Nanobody variants against a ribosome hibernation promoting factor

The nanobody covered a mostly helical surface of the ribosome hibernation promoting factor from Planctomycetota, where alanines and tyrosines lay among acidic and basic side chains. All structures and binding outcomes here were computed, and none was measured.

Target sequence: MRIEVTGKHVELTDAIVEYARAKCEKLTRFYDGLMEIECVLDKAAHNEFTAEIVCDVVKHENFVVNARGPDVYACIDQAEDRMARRLRDFKEKLRDNRR

Starting nanobody: QWQLVESGGGLVQAGGSLRLSCTASGFTYRILMMGWYRQTAGNEREWVAFILDDGYESYADSVKGRFTISRDNAKNTVYLQMNSLKPEDTAVYYCATIALRDGNGGGFDRYWGQGTPVTVSS

Numbering runs sequentially along each chain, without an antibody scheme. Each trial changed the incumbent, the best nanobody so far, and was compared with it.

Trial 1 was Tyr56Leu/Leu100Arg. Tyr56 in CDR2 had rested against the target's Glu25, Lys26 and Arg29, and Leu100 in CDR3 against its Tyr73. The pair was predicted to be harmful. No reliable pose emerged; leucine may have covered less surface than the ring, or arginine may have suited a nonpolar contact poorly.

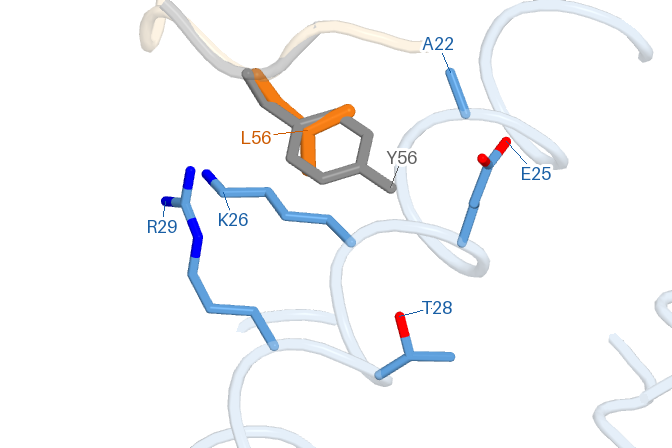
Tyr56Leu overlaid on the earlier pose, with the old side chain gray, the new one orange, and target residues including Glu25, Lys26 and Arg29 blue. Dashes in these pictures mark polar contacts in a single prediction; the description keeps to bonds found in a majority of the models.

Trial 2, Ser58Arg/Asp109Trp, replaced a CDR2 serine hydrogen-bonded to target Glu25 and a CDR3 aspartate that grazed target Ala15. These changes were expected to hurt. The pose was uncertain, but both new residues were bulky, and crowding may have outweighed arginine's attraction to the glutamate.

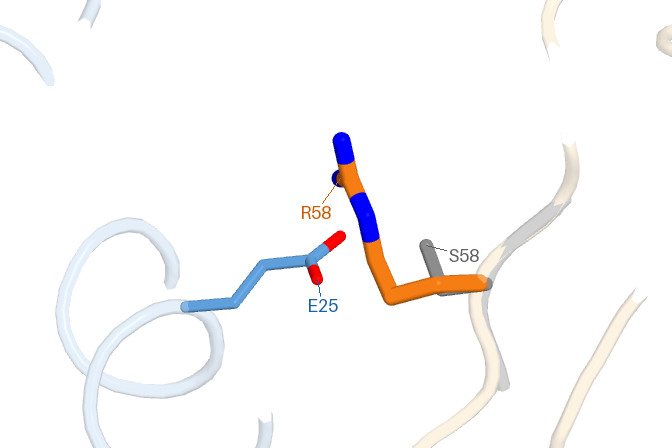
Ser58Arg overlaid on the earlier pose beside target Glu25.

Trial 3 made Ile98Arg/Arg110Asn in CDR3. Ile98 had touched target Ala15, while Arg110 had lain against target Glu18 in a salt bridge. The combination was predicted to be harmful and could not be placed reliably. It probably removed charge where it had a partner and added it beside a nonpolar patch.

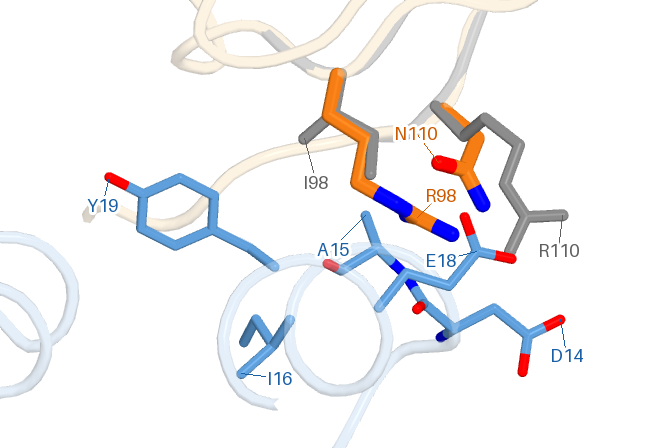
Ile98Arg/Arg110Asn overlaid on the earlier pose near target Ala15, Glu18 and Tyr19.

In trial 4, Met33Val/Asp109Leu changed a CDR1 methionine touching target Ala22 and the aspartate skimming target Ala15. This was expected to hurt. The new contacts were unresolved, though the shorter valine may have failed to reach the helix.

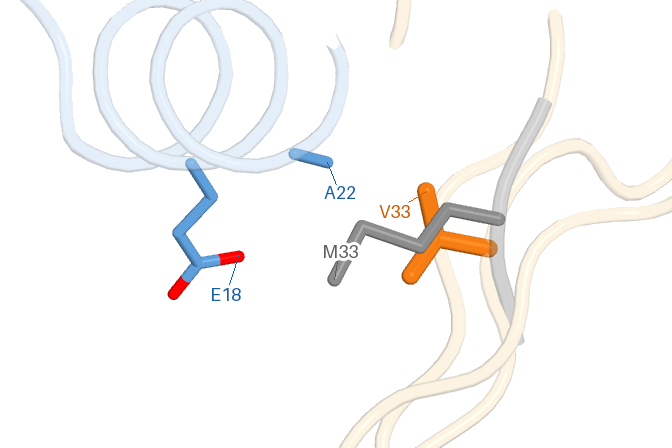
Met33Val with target Glu18 and Ala22.

Trial 5 was Leu32Pro/Phe108Trp. Leu32 in CDR1 had contacted target Tyr19 and Tyr73, and Phe108 in CDR3 had met both, plus target Ala15 and Ile16. Predicted to be helpful, the pair entered the incumbent. Pro32 kept the Tyr19 contact, and Trp108 lay against Tyr73. The binder's Arg30 traded its hydrogen bond to target Tyr73 for a salt bridge with target Asp77, while its Leu100 lost contact with that tyrosine. The new bridge or a stiffer CDR1 may have offset the lost packing, but neither change could be credited alone.

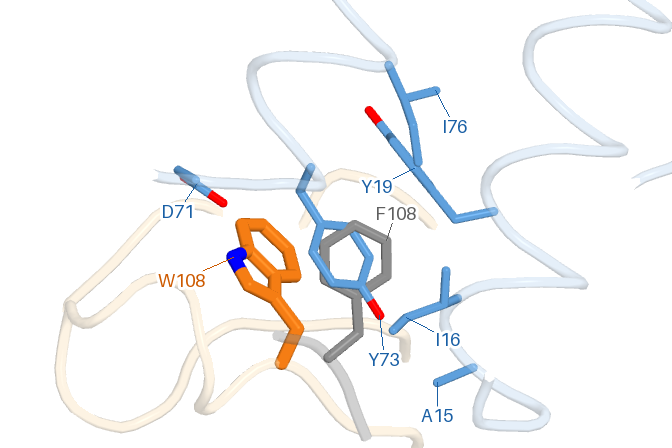
Phe108Trp with target Ala15, Ile16, Tyr19, Asp71 and Tyr73.

Trial 6, Arg30Lys/Tyr56Arg, altered the CDR1 arginine paired with target Asp77 and the tyrosine that lay along target Glu25, Lys26 and Arg29, now also hydrogen-bonding to Glu25. It was expected to hurt badly, and gave no dependable pose. Arg56 may have been repelled by the basic target residues, and Lys30 may have fallen short of the aspartate.

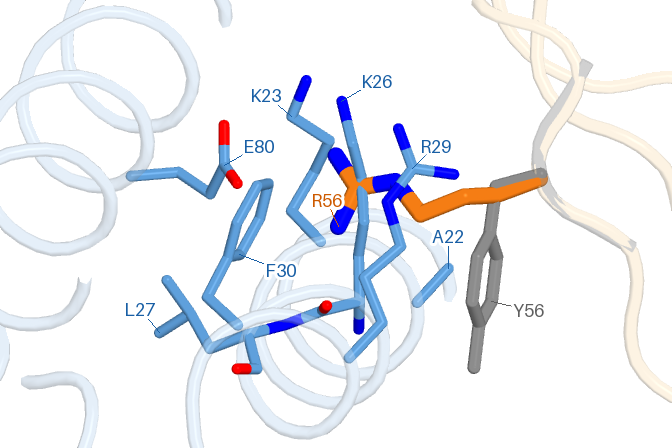
Tyr56Arg overlaid on the earlier pose near target Lys26 and Arg29.

Trial 7 introduced Asp54Tyr/Arg110Asn. Asp54 in CDR2 had formed a salt bridge with target Lys26, as had Arg110 with target Glu18. The changes were predicted to be very harmful. The pose was unsettled, plausibly because neutral side chains could sustain neither charge pair.

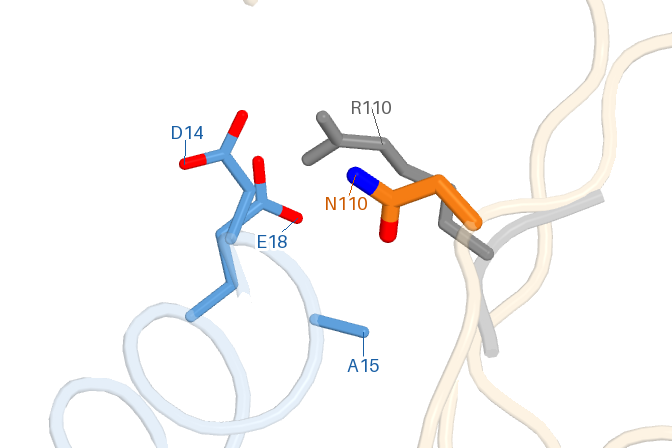
Arg110Asn overlaid on the earlier pose near target Asp14, Ala15 and Glu18.

Met33Leu/Ser58Ile followed in trial 8. Met33 had been touching target Tyr19 and Ala22, with Ser58 bonded to target Glu25. Together the changes were expected to hurt greatly. No trustworthy pose was found; isoleucine lacks serine's hydroxyl, so losing that hydrogen bond was one possible cause.

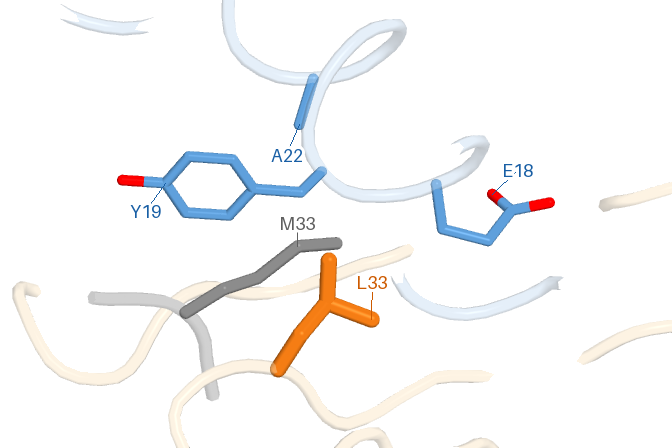
Met33Leu with target Glu18, Tyr19 and Ala22.

Trial 9, Arg30Asn/Tyr56Leu, replaced the partner of target Asp77 and the ring spanning target Glu25, Lys26 and Arg29. It was predicted to be strongly harmful. The contacts were uncertain, but asparagine could not form the salt bridge, and leucine probably lost the tyrosine's hydrogen bond and some packing.

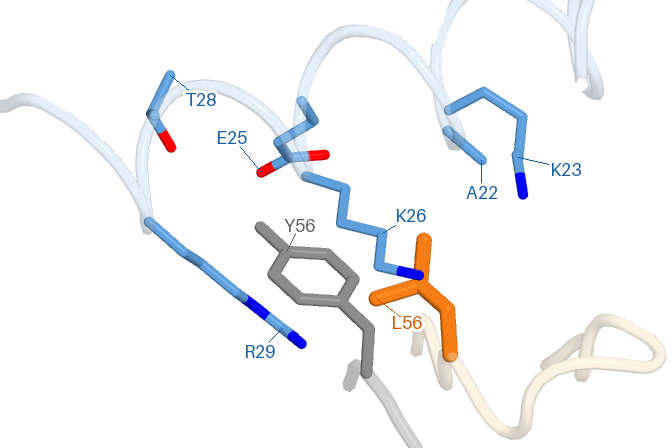
Tyr56Leu with target Glu25, Lys26 and Arg29.

In trial 10, Tyr56Lys/Arg110Met exchanged that same ring and the arginine paired with target Glu18. The variant was expected to hurt binding severely and had no clear placement. Lysine likely brought positive charge too near target Lys26 and Arg29, while methionine offered length without charge.

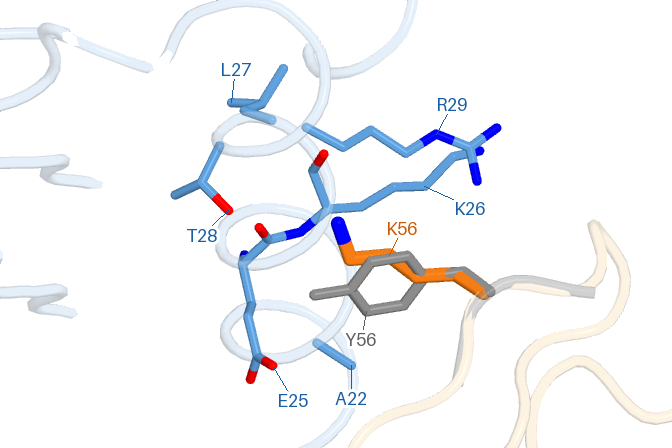
Tyr56Lys overlaid on the earlier pose near target Glu25, Lys26 and Arg29.

Trial 11 was Phe50Asn/Gly105Lys. Phe50 in CDR2 had covered target Ala22, whereas Gly105 in CDR3 had no consistent contact. This pair was predicted to be very harmful, with the pose left in doubt. A small polar residue may have uncovered the alanine, or the loop may have needed glycine's flexibility.

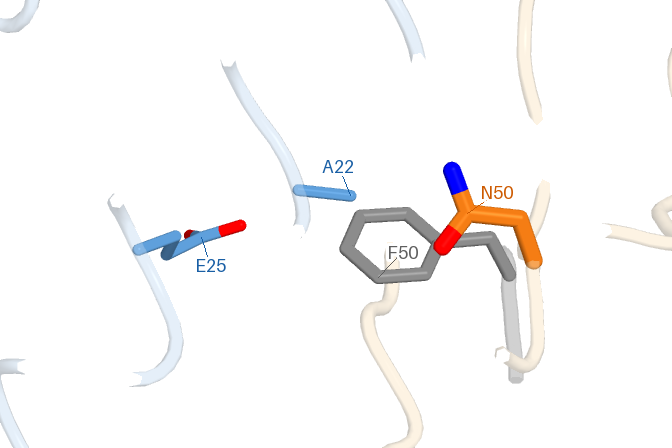
Phe50Asn with target Ala22 and Glu25.

Trial 12, Met33Leu/Arg110Lys, changed the methionine against target Tyr19 and Ala22 and the arginine bridging to target Glu18. It was expected to help greatly and became the incumbent. Leu33 touched only Tyr19, and Lys110 kept the salt bridge, so the contacts did not explain the gain. Met33Leu had also appeared in trial 8, suggesting that the accompanying changes separated the two outcomes.

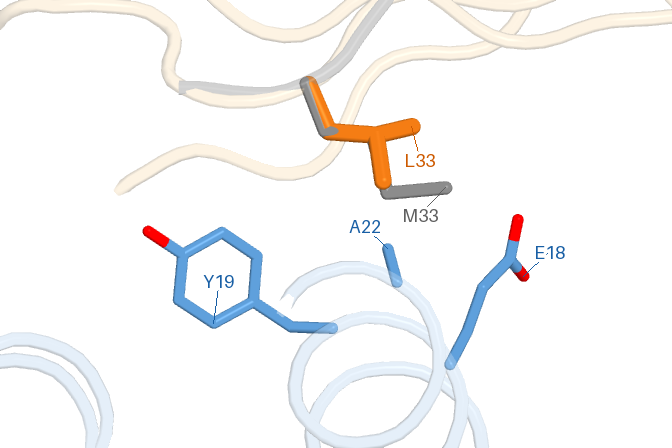
Met33Leu beside target Glu18, Tyr19 and Ala22.

Trial 13 made Phe50Met/Ile98Phe. Phe50 had been resting on target Ala22 and Glu25, and Ile98 on target Ala15, Glu18 and Tyr19. The changes were predicted to be highly harmful, and no firm pose resulted. Both positions stayed hydrophobic, so shape probably mattered at one or both.

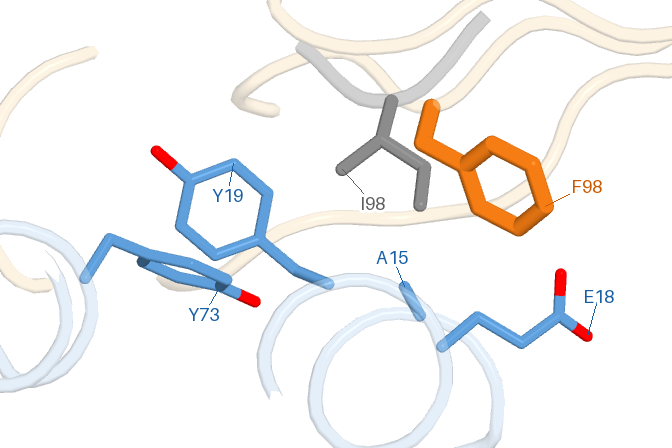
Ile98Phe with target Ala15, Glu18, Tyr19 and Tyr73.

In trial 14, Ser58His/Asp109Ile replaced the serine bonded to target Glu25 and the aspartate brushing target Ala15. This was expected to hurt considerably. His58 touched Glu25 without a hydrogen bond, the binder's Tyr56 lost its own bond to that glutamate, and Ile109 remained peripheral. Trp108 gained a backbone hydrogen bond with target Tyr73, apparently too little to offset those losses.

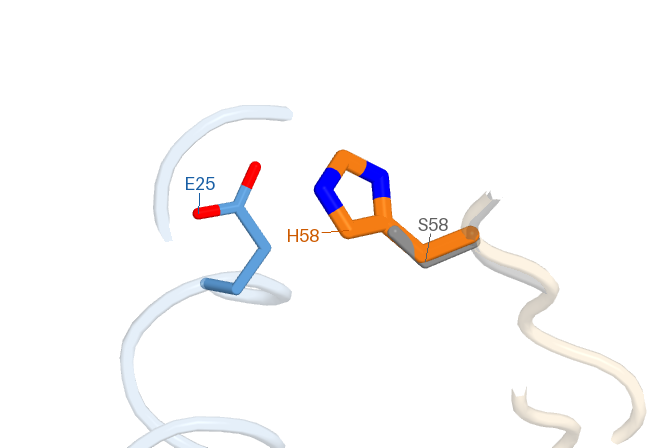
Ser58His with target Glu25.

Trial 15, Arg30Phe/Asp54Tyr, substituted aromatic rings for the partners of target Asp77 and Lys26. The exchange was predicted to be severely harmful. The binder could not be positioned with confidence, likely because both salt bridges were gone.

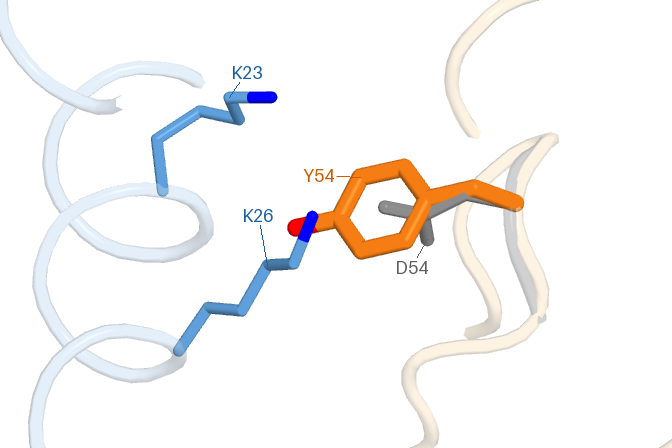
Asp54Tyr overlaid on the earlier pose near target Lys23 and Lys26.

Trial 16 applied Arg30Tyr/Lys110Val to the residues paired with target Asp77 and Glu18. It was expected to hurt sharply. No reliable contacts were obtained, but leaving both acids without positive partners was a plausible cause.

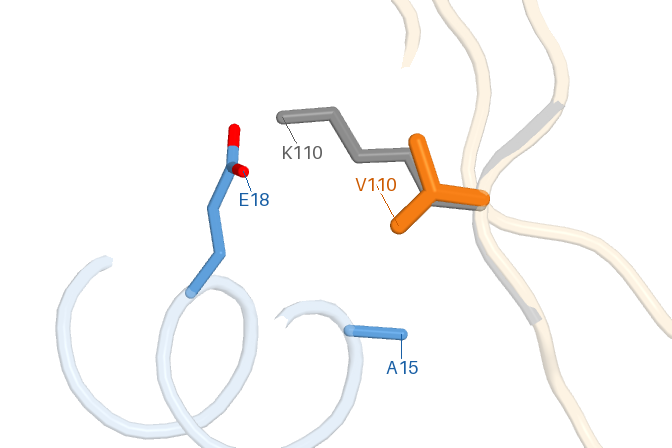
Lys110Val overlaid on the earlier pose near target Ala15 and Glu18.

Trial 17 was Tyr56Trp/Ile98Phe. Tyr56 had engaged target Glu25, Lys26 and Arg29, and Ile98 had sat among target Ala15, Glu18 and Tyr19. Enlarging both was predicted to be very harmful and left the pose unclear. The rings may have crowded the helix, and tryptophan lacked tyrosine's hydroxyl.

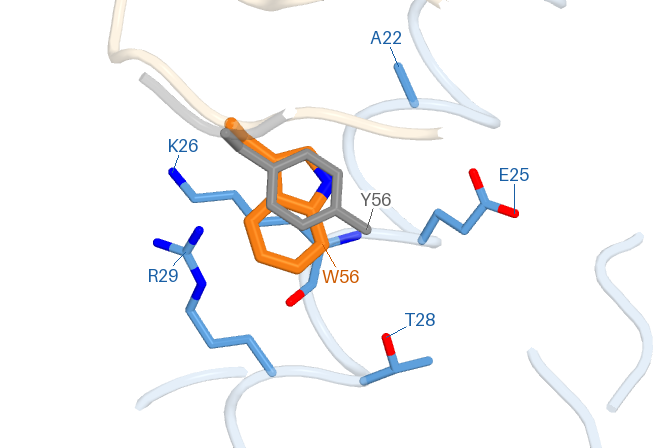
Tyr56Trp with target Glu25, Lys26 and Arg29.

Trial 18 made Gly106Ile/Trp108Gly in CDR3. Gly106 had no lasting contact, while Trp108 in this incumbent lay against target Tyr73 and hydrogen-bonded to target Asp71. The pair was expected to help and was kept. Ile106 nestled against target Ile16, Phe49 and Val72, and Gly108 only grazed target Ala15 and Tyr73. The binder's Leu100 regained target Tyr73, and its Gly105 formed backbone-to-backbone hydrogen bonds with target Pro70 and Val72. Removing the large ring may have let the loop settle as isoleucine reached a hydrophobic patch, although neither change was tried alone.

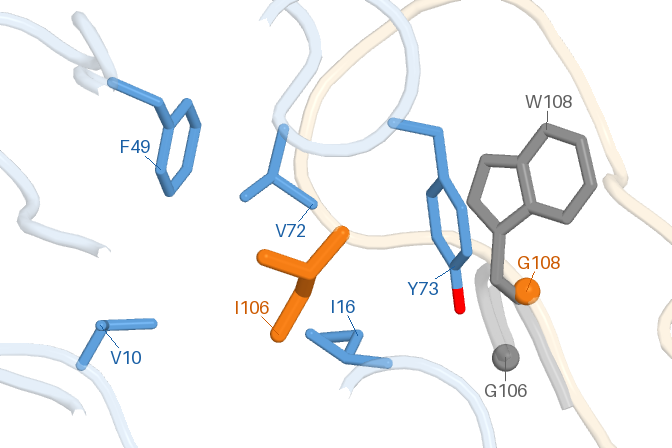
Gly106Ile/Trp108Gly, with the old binder overlaid on the new pose, near target Ile16, Phe49, Val72 and Tyr73.

The best design overall carried Leu32Pro/Met33Leu/Gly106Ile/Phe108Gly/Arg110Lys relative to the start. It was predicted to bind far better than the starting nanobody, with a confidently modelled interface.

Final nanobody: QWQLVESGGGLVQAGGSLRLSCTASGFTYRIPLMGWYRQTAGNEREWVAFILDDGYESYADSVKGRFTISRDNAKNTVYLQMNSLKPEDTAVYYCATIALRDGNGIGGDKYWGQGTPVTVSS

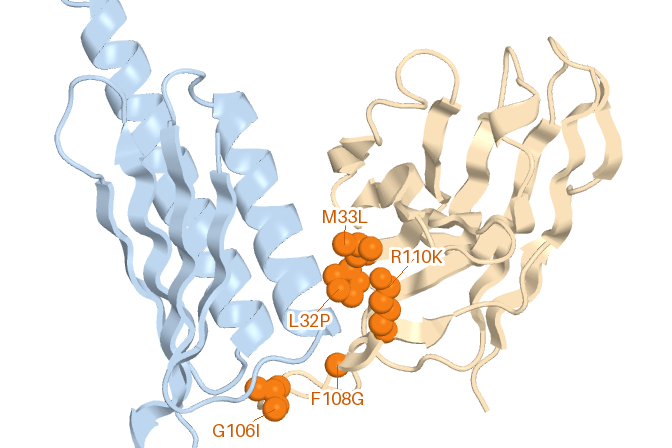
The final complex, with the target pale blue, the binder pale orange, and side chains that differ from the start as orange spheres.

The predictions favored a binder with a closely fitted nonpolar center: Pro32 on target Tyr19, aromatic Phe50 over target Ala22, branched Ile98 among target Ala15, Glu18 and Tyr19, and Leu100 on target Tyr73. They also favored a glycine-rich CDR3 that set Ile106 against target Ile16, Phe49 and Val72 and bonded through its backbone to target Pro70 and Val72.

Around that center, the preferred design matched charges, with Arg30 facing target Asp77, Asp54 facing target Lys26, and Lys110 facing target Glu18. Hydroxyl groups served the target's glutamates, framework Tyr37 bonding to Glu18 and the binder's Tyr56 and Ser58 to Glu25. Because changes came in pairs, individual preferences remained inferences. On that evidence, the predictions argued against neutralizing the salt bridges, replacing Phe50 or Tyr56, putting positive charge near target Lys26 and Arg29, or adding bulk at binder positions 58 and 98.